# Fitting a minibinder to a glycosyl transferase domain

A phenylalanine sits in a loop of our target, followed by a leucine and a proline, making a greasy strip with polar residues on either side. The target is a glycosyl transferase family 1 domain-containing protein from Gammaproteobacteria, and the binder is a 77-residue helical miniprotein. Every structure and outcome here is computed, not measured.

Target: MRDSVSSNNSVRLHLTNVIGAGATQLLQSLLPALECDAKYFIERIELPERGELATYRSGCTKTTTEKYNRFLPNSLSRILECTWLANQFDGDSPLLVLGDLPLRCRGAQTVFVHQSNLLYPKKFLWRFDYIKYALSRLIFRLSMARIHAFIVQTDTMRSALEQSYPEIIGRVHVVAQPVPIWLLHSGIKRNERVGYVGEGLNLIYPAAGYPHKNHALLSHFNASTNTLIERLTLTLEPSDNPAPQLPFIFCSGFLLSQEMIEAYSNVDALLFLSKKESYGFPLVEAMFVGLPIVCPDLPYAHELCGDQAIYFDSDQPESLNQALCTLQSRLDLGWWPDWKERLRSIPASWEEVARSILEITCSSHQE

Starting binder: GSAQRAFLRFVLFHVELDDAAPDEDDPDANSPRGKASRQAQKDFLRRLLASDLSMSMPELIAHVLRNFRAIHDRYFG

Folding the sequences together gives this model.
Amino acid sequence: MRDSVSSNNSVRLHLTNVIGAGATQLLQSLLPALECDAKYFIERIELPERGELATYRSGCTKTTTEKYNRFLPNSLSRILECTWLANQFDGDSPLLVLGDLPLRCRGAQTVFVHQSNLLYPKKFLWRFDYIKYALSRLIFRLSMARIHAFIVQTDTMRSALEQSYPEIIGRVHVVAQPVPIWLLHSGIKRNERVGYVGEGLNLIYPAAGYPHKNHALLSHFNASTNTLIERLTLTLEPSDNPAPQLPFIFCSGFLLSQEMIEAYSNVDALLFLSKKESYGFPLVEAMFVGLPIVCPDLPYAHELCGDQAIYFDSDQPESLNQALCTLQSRLDLGWWPDWKERLRSIPASWEEVARSILEITCSSHQE
Amino acid sequence: GSAQRAFLRFVLFHVELDDAAPDEDDPDANSPRGKASRQAQKDFLRRLLASDLSMSMPELIAHVLRNFRAIHDRYFG
Repeated sequence: MRDSVSSNNSVRLHLTNVIGAGATQLLQSLLPALECDAKYFIERIELPERGELATYRSGCTKTTTEKYNRFLPNSLSRILECTWLANQFDGDSPLLVLGDLPLRCRGAQTVFVHQSNLLYPKKFLWRFDYIKYALSRLIFRLSMARIHAFIVQTDTMRSALEQSYPEIIGRVHVVAQPVPIWLLHSGIKRNERVGYVGEGLNLIYPAAGYPHKNHALLSHFNASTNTLIERLTLTLEPSDNPAPQLPFIFCSGFLLSQEMIEAYSNVDALLFLSKKESYGFPLVEAMFVGLPIVCPDLPYAHELCGDQAIYFDSDQPESLNQALCTLQSRLDLGWWPDWKERLRSIPASWEEVARSILEITCSSHQE
Repeated sequence: GSAQRAFLRFVLFHVELDDAAPDEDDPDANSPRGKASRQAQKDFLRRLLASDLSMSMPELIAHVLRNFRAIHDRYFG
């Protein structure tokens, strides 16, 4: 059984577009699980030349790893790889692409769609980034017919992707993910507030300084917010502080995994401000740890957090202050969230996620 | 020739597109060295466009590829 299945169960990975720190965090948890799978063998991994993944070393001597040197402009390289100059990625085994856009190469292909920028916007804006994403959407549309399967992290993302590209209905699979390995195995659980009743809130918002993360909303805080918040930690450089006049904002810079564990052990709640997410790892992390959550009243957040998060309207800055007042009042009365129901819909391990992804990727090979 | 100039303008458009809208989650693209690399690419292309392009299209493509490789190695190698 294993020898027959093993010869038909080889997979190739394409990671050349995974450069960013957030995507690297995901891959540090997922990639070892993919390589350790008992049923499927990773025969080849295409790595980016830059970023944290560039130094990745496979633990298996039979796995070929190659770096892809992209020295042309990224936008031009993506067009070439998606249209006719990707034959260097040819192979007979199924290919898993972790880069949002299909490649034009031989082999049954499964594409992990991570970026919401592939969705058609509700509002047209004339900007260079809009043109760049319009090109990506065109490439996706021209390529999608030849793709075996697509993987997204939430049903909200699946529905939005299918609305933008109805031709892929039936080929989109939802694979939710657990917290990163460093937190999954930490043992941390919260069931109570650390501080005293009546103390101001101790909050953390772990996010890089991208515009859609909406740090700019914090500039609308007022005097009543100054009495609500004792400390708000942002994982930004001090020069990127959106409201340096506010004495309770502390910019920590990037936090290492152990520093994040320490922070989650001591804060009262996660504050999450993002206007859009394909998954929102900090929300899942806060639920896993057991922390209260204040987050936007948006579909991505409702799908993950349900009824126990405290929601605000990101279009109305005063609603954030009201959400924080609600949190303070609940904490003063001894309230603490119970995330057990929400966590049941989330895989327990990265091995489970890896197997699900590999089964989807190889299903056309078995047919 | 006009084909060679169109090719160079097309490549320049993509350098300018990447410079105006760098990938948000790519720290190298948003770094001073990433910006310097793209400036070097633009300067090279603009000098070629200002010159008398006597190269054939295959020669021009090879020339652009060699220089972009050299620029990449200078800033990221």

The binder's first and third helices flank that strip, the target's Phe71, Leu72 and Pro73, while an acidic binder loop reaches toward the target's Arg50 and Tyr210. Each step mutates the running best, initially the starting binder. Below, residues belong to the binder unless marked as the target's.

## Step 1: Asp18Tyr, Asp23His, Glu24Ile

Q: Is complex formation favoured or disfavoured by tyrosine in place of Asp18, histidine in place of Asp23 and isoleucine in place of Glu24?

A: Strongly disfavoured, the prediction says. Asp18 hydrogen-bonds to target Asn74 and Ser75, Asp23 forms a salt bridge with target Lys132, and Glu24 hydrogen-bonds to target Tyr210 and His212. The variant cannot be placed reliably. Losing these carboxylates is a plausible cause, though none can be singled out.

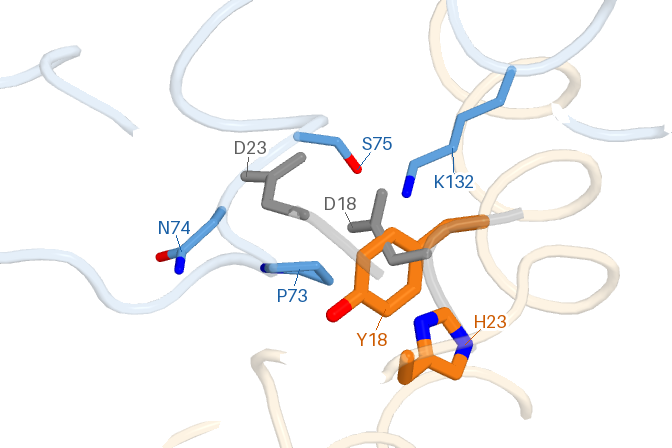
Asp18Tyr and Asp23His near target Pro73, Asn74, Ser75 and Lys132, with old side chains gray, new ones orange and target residues blue. Each close-up shows one of several predicted models, with close polar atoms joined by dashes; only those that persist from model to model count as bonds in the text.

## Step 2: Phe68Leu

Q: How does leucine in place of Phe68 affect the favourability of binding?

A: It is predicted to go up, making this the running best. On the third helix, phenylalanine rests against target Leu72 and Pro73, whereas leucine only grazes them and target Phe71. The position stays hydrophobic, but lighter contact does not explain the gain.

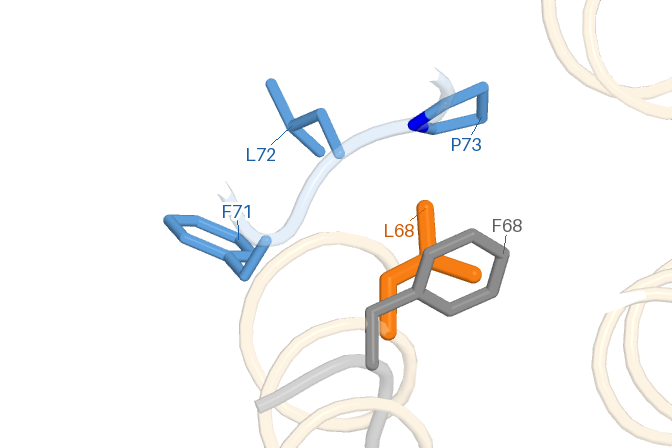
Phe68Leu beside target Phe71, Leu72 and Pro73.

## Step 3: Phe76Arg

Q: Does arginine in place of Phe76 make the binder stick better?

A: No, predicted binding stays roughly where it was, so Phe76 remains. Near the third helix's end, it brushes target Arg50. Arginine instead brushes target Glu49 without forming a salt bridge, trading one marginal contact for another.

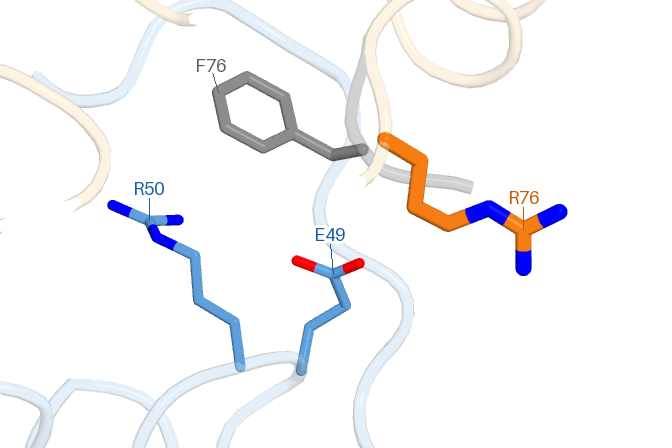
Phe76Arg near target Glu49 and Arg50.

## Step 4: His14Phe, Leu68Phe, Arg69Gln

Q: With phenylalanine in place of His14, phenylalanine in place of Leu68 and glutamine in place of Arg69, is this a better binder than the running best?

A: Yes, it is predicted to be better, and all three mutations carry forward. On the first helix, Phe14 gives up histidine's hydrogen bonds to target Ser75, but keeps its packing against target Ser75 and Leu76 and adds target Ile79, a natural partner for a nonpolar ring. The restored Phe68 lies against the whole strip. Gln69 retains arginine's contact with target Phe71 and adds a hydrogen bond to target Asn69. The credit cannot be divided among them.

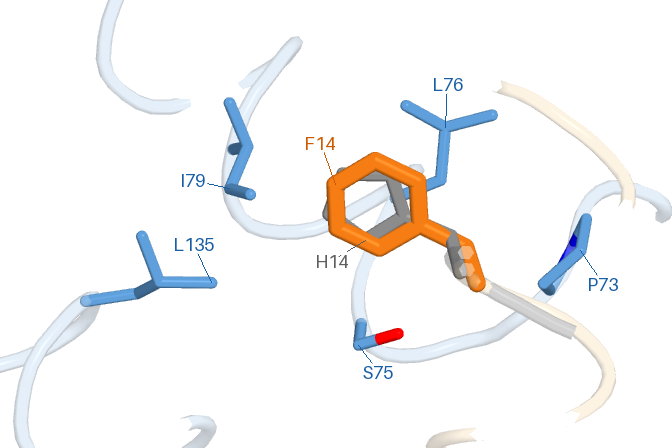
His14Phe among target Pro73, Ser75, Leu76, Ile79 and Leu135.

## Step 5: Leu65Phe

Q: Is complex formation favoured or disfavoured by phenylalanine in place of Leu65?

A: Neither, by prediction, and Leu65 stays. Both side chains press against target Phe71 and Leu72 from the third helix, although with the ring present Phe68 loses target Phe71. Extra bulk seems to buy nothing.

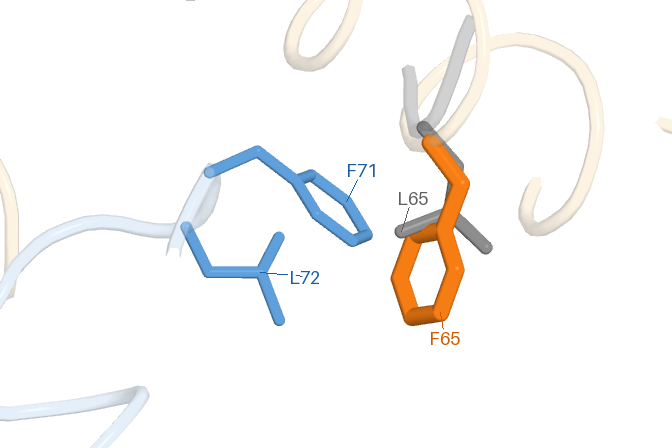
Leu65Phe against target Phe71 and Leu72.

## Step 6: Leu65Tyr, His72Asn, Phe76Met

Q: What happens to the favourability of binding with tyrosine in place of Leu65, asparagine in place of His72 and methionine in place of Phe76?

A: It drops sharply in the prediction. Tyr65 keeps target Phe71 but loses target Leu72. Asn72 gives up histidine's hydrogen bond to target Glu49 and only skims target Phe71, while Met76 hardly reaches target Arg50. Gln69's hydrogen bond also goes, suggesting a general loosening of the third helix's grip.

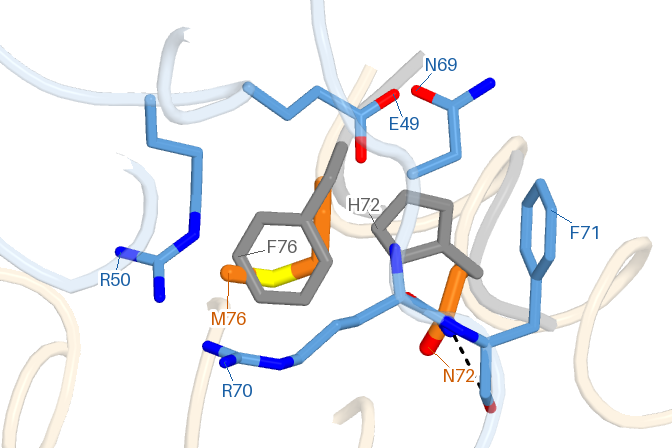
His72Asn and Phe76Met near target Glu49, Arg50 and Phe71.

## Step 7: Asp18Arg, Asp23Asn, Phe68Glu

Q: Do arginine in place of Asp18, asparagine in place of Asp23 and glutamate in place of Phe68 help the binder stick?

A: No, predicted binding is far worse, and no dependable pose emerges. Asp23 has only a faint contact with target Lys132 to lose. Likelier causes are reversing the charge at 18, where aspartate accepts hydrogen bonds from the target's backbone, and putting a charge where Phe68 covers the greasy strip.

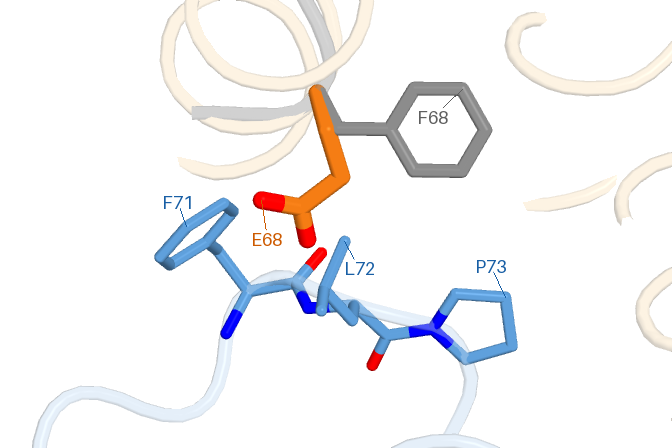
Phe68Glu, laid onto the earlier design's pose, beside target Phe71, Leu72 and Pro73.

## Step 8: Glu24Met, Asp25Met, His72Lys

Q: Does a version with methionine in place of both Glu24 and Asp25, and lysine in place of His72, beat the running best?

A: No, it is predicted to be a poorer binder. The loop methionines both touch target Tyr210, and Met24 reaches target Pro211, but the binder's backbone hydrogen bonds to target Tyr210 and Gly20 disappear. Lys72 forms a salt bridge with target Glu49 yet leaves target Phe71. The new contacts apparently fail to repay the losses.

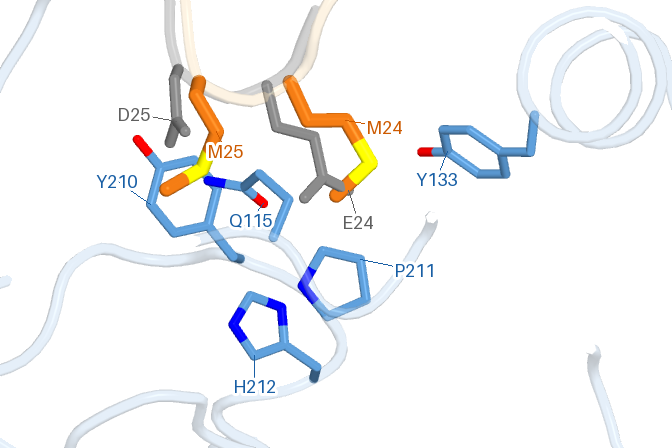
Glu24Met and Asp25Met near target Tyr210, Pro211 and His212.

## Step 9: Leu65Asn

Q: Does asparagine in place of Leu65 favour or disfavour complex formation?

A: It is predicted to disfavour it heavily. Asparagine still meets target Phe71 but loses target Leu72. Nearby, His72 slips off target Phe71 and Gln69 loses its hydrogen bond. Since phenylalanine is tolerated here, the position probably needs a nonpolar side chain spanning both target residues.

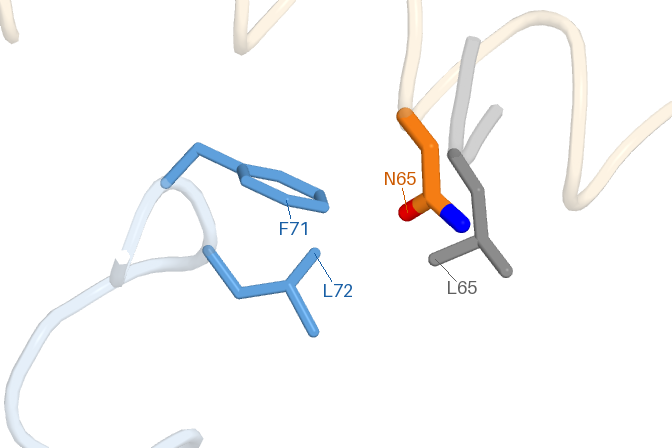
Leu65Asn beside target Phe71 and Leu72.

## Step 10: Phe76Tyr

Q: How is the favourability of binding affected by tyrosine in place of Phe76?

A: It is essentially unaffected in the model, and Phe76 is kept. Either ring leans on target Arg50, and the hydroxyl gains no hydrogen bond to the target. Together with the arginine result, this suggests a forgiving position.

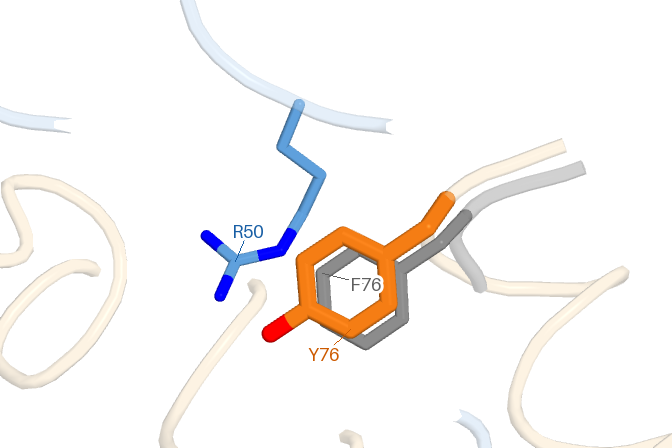
Phe76Tyr against target Arg50.

## Step 11: His72Leu

Q: Does leucine in place of His72 make the binder stick better?

A: No, it makes predicted binding worse. Leucine preserves the contact with target Phe71 but cannot hydrogen-bond to target Glu49. Gln69's hydrogen bond and Phe68's contact with target Leu72 vanish too. Histidine may suit this border because it serves an aromatic neighbour and an acidic one at once.

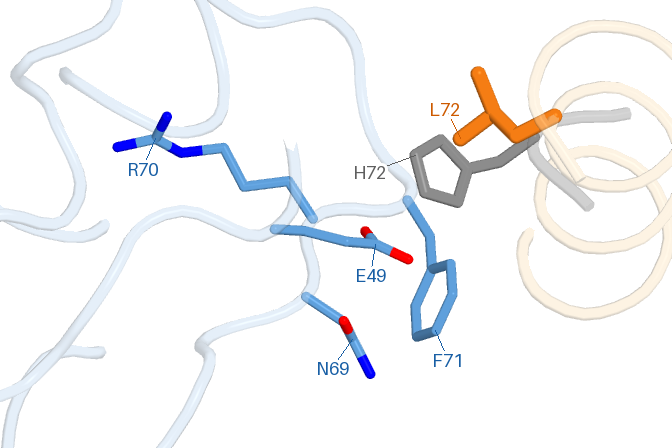
His72Leu near target Glu49 and Phe71.

## Step 12: Phe14Ile, Asp18Glu, Gln41Phe

Q: With isoleucine in place of Phe14, glutamate in place of Asp18 and phenylalanine in place of Gln41, is the binder better than the running best?

A: No, it is predicted to be much poorer. Ile14 keeps the same target partners, Glu18 keeps the hydrogen bonds, and Phe41, on the second helix, firms up a faint contact with target Pro73. However, Phe10 loses target Leu76 and Val15 loses target Pro73. The first helix may be seated differently, though no single mutation can be blamed.

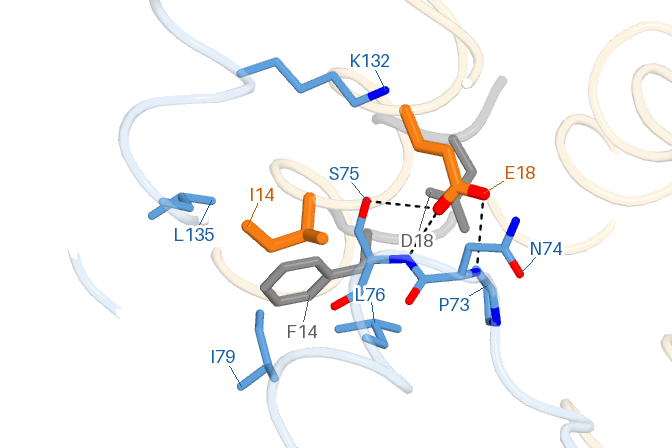
Phe14Ile and Asp18Glu near target Asn74, Ser75, Leu76 and Ile79.

## Step 13: Ala20Trp, Gln69Glu, His72Gln

Q: Is complex formation favoured or disfavoured by tryptophan in place of Ala20, glutamate in place of Gln69 and glutamine in place of His72?

A: Greatly disfavoured, as computed. Trp20 meets target Phe128 just as alanine does, and Gln72 reproduces histidine's contacts. Glu69 stays on target Phe71 but loses the hydrogen bond to target Asn69, while Phe68 leaves target Leu72 and Phe76 leaves target Arg50. These losses may contribute, but their separate costs are unknown.

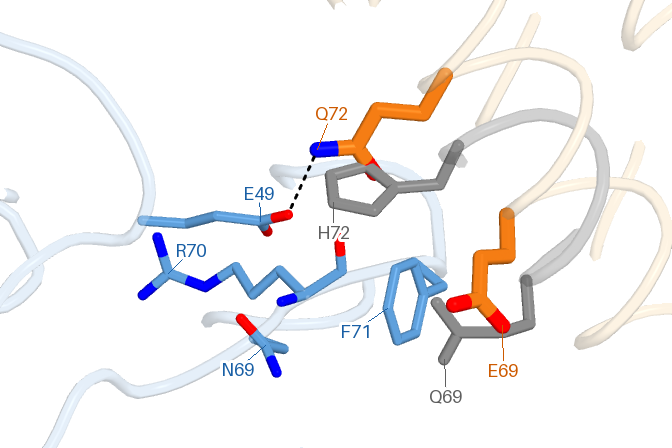
Gln69Glu and His72Gln near target Glu49, Asn69 and Phe71.

## Step 14: Gln69Asn

Q: What does asparagine in place of Gln69 do to the favourability of binding?

A: The predicted favourability falls steeply. Asparagine offers the same amide on a side chain one carbon shorter. It still touches target Phe71, but the hydrogen bond to target Asn69 is gone, as is Phe76's contact with target Arg50. Reach seems to matter here.

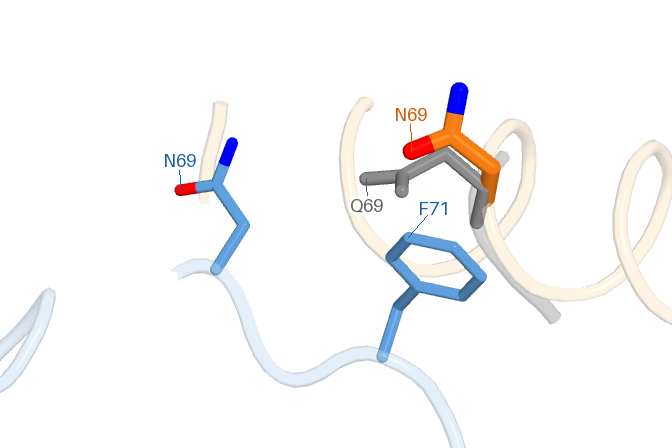
Gln69Asn beside target Asn69 and Phe71.

## Step 15: Asp25Thr

Q: Does threonine in place of Asp25 help the binder stick?

A: No, predicted binding is about the same, so Asp25 stays. The hydrogen bond to target Gly20 runs between backbones and survives the swap, which probably explains the tolerance. New contacts elsewhere, including Phe13 and Leu17 against target Ile131, bring no clear gain.

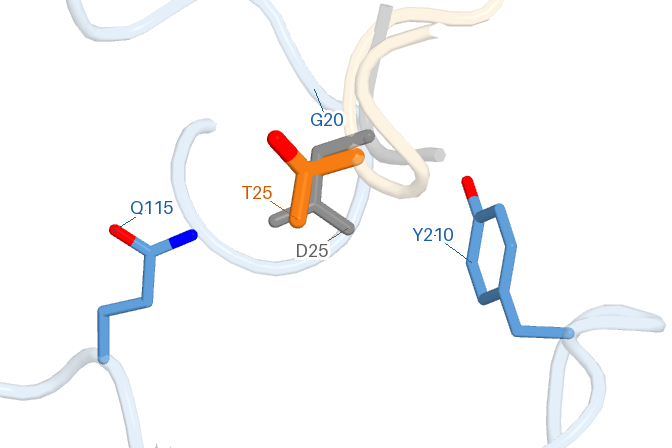
Asp25Thr near target Gly20, Gln115 and Tyr210.

## What this target wants

The overall best comes from step 4. It differs from the start only by phenylalanine in place of His14 and glutamine in place of Arg69, yet is predicted to bind far better, with a confidently modelled interface.

Final binder: GSAQRAFLRFVLFFVELDDAAPDEDDPDANSPRGKASRQAQKDFLRRLLASDLSMSMPELIAHVLRNFQAIHDRYFG

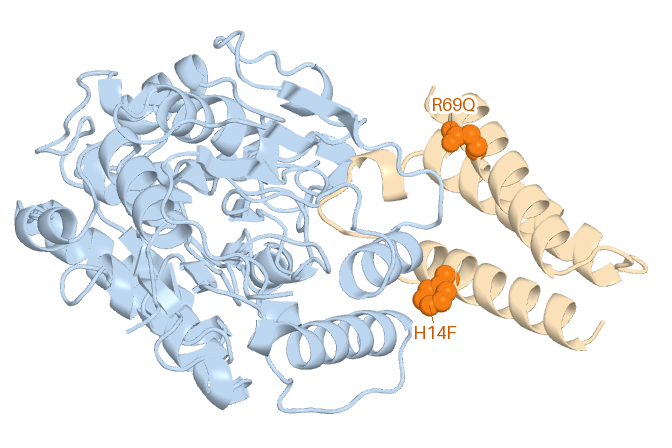
The whole final complex, with the target pale blue, the binder pale orange and the side chains that differ from the start as orange spheres.

The predictions favour nonpolar cover for the target's Phe71, Leu72 and Pro73: leucine or phenylalanine at binder position 65, and a hydrophobic residue at 68. Beside these, they favour polar side chains that touch target Phe71 while reaching a hydrogen-bond partner: Gln69 for target Asn69, and His72 for target Glu49. Position 76 is more permissive.

On the first helix, the favoured design sets Phe10 and Phe14 against target Leu76, with Phe14 extending to target Ile79, and uses Asp18 to hydrogen-bond to target Asn74 and Ser75. Its loop makes backbone hydrogen bonds to target Gly20 and Tyr210, and pairs Asp26 and Asp28 with target Arg50, though those two aspartates are never varied.

The predictions argue against a small polar residue at 65, a shorter amide at 69 and a purely greasy side chain at 72. Replacing Asp18 also looks risky: every variant that does so is predicted to bind far worse, although always alongside other mutations.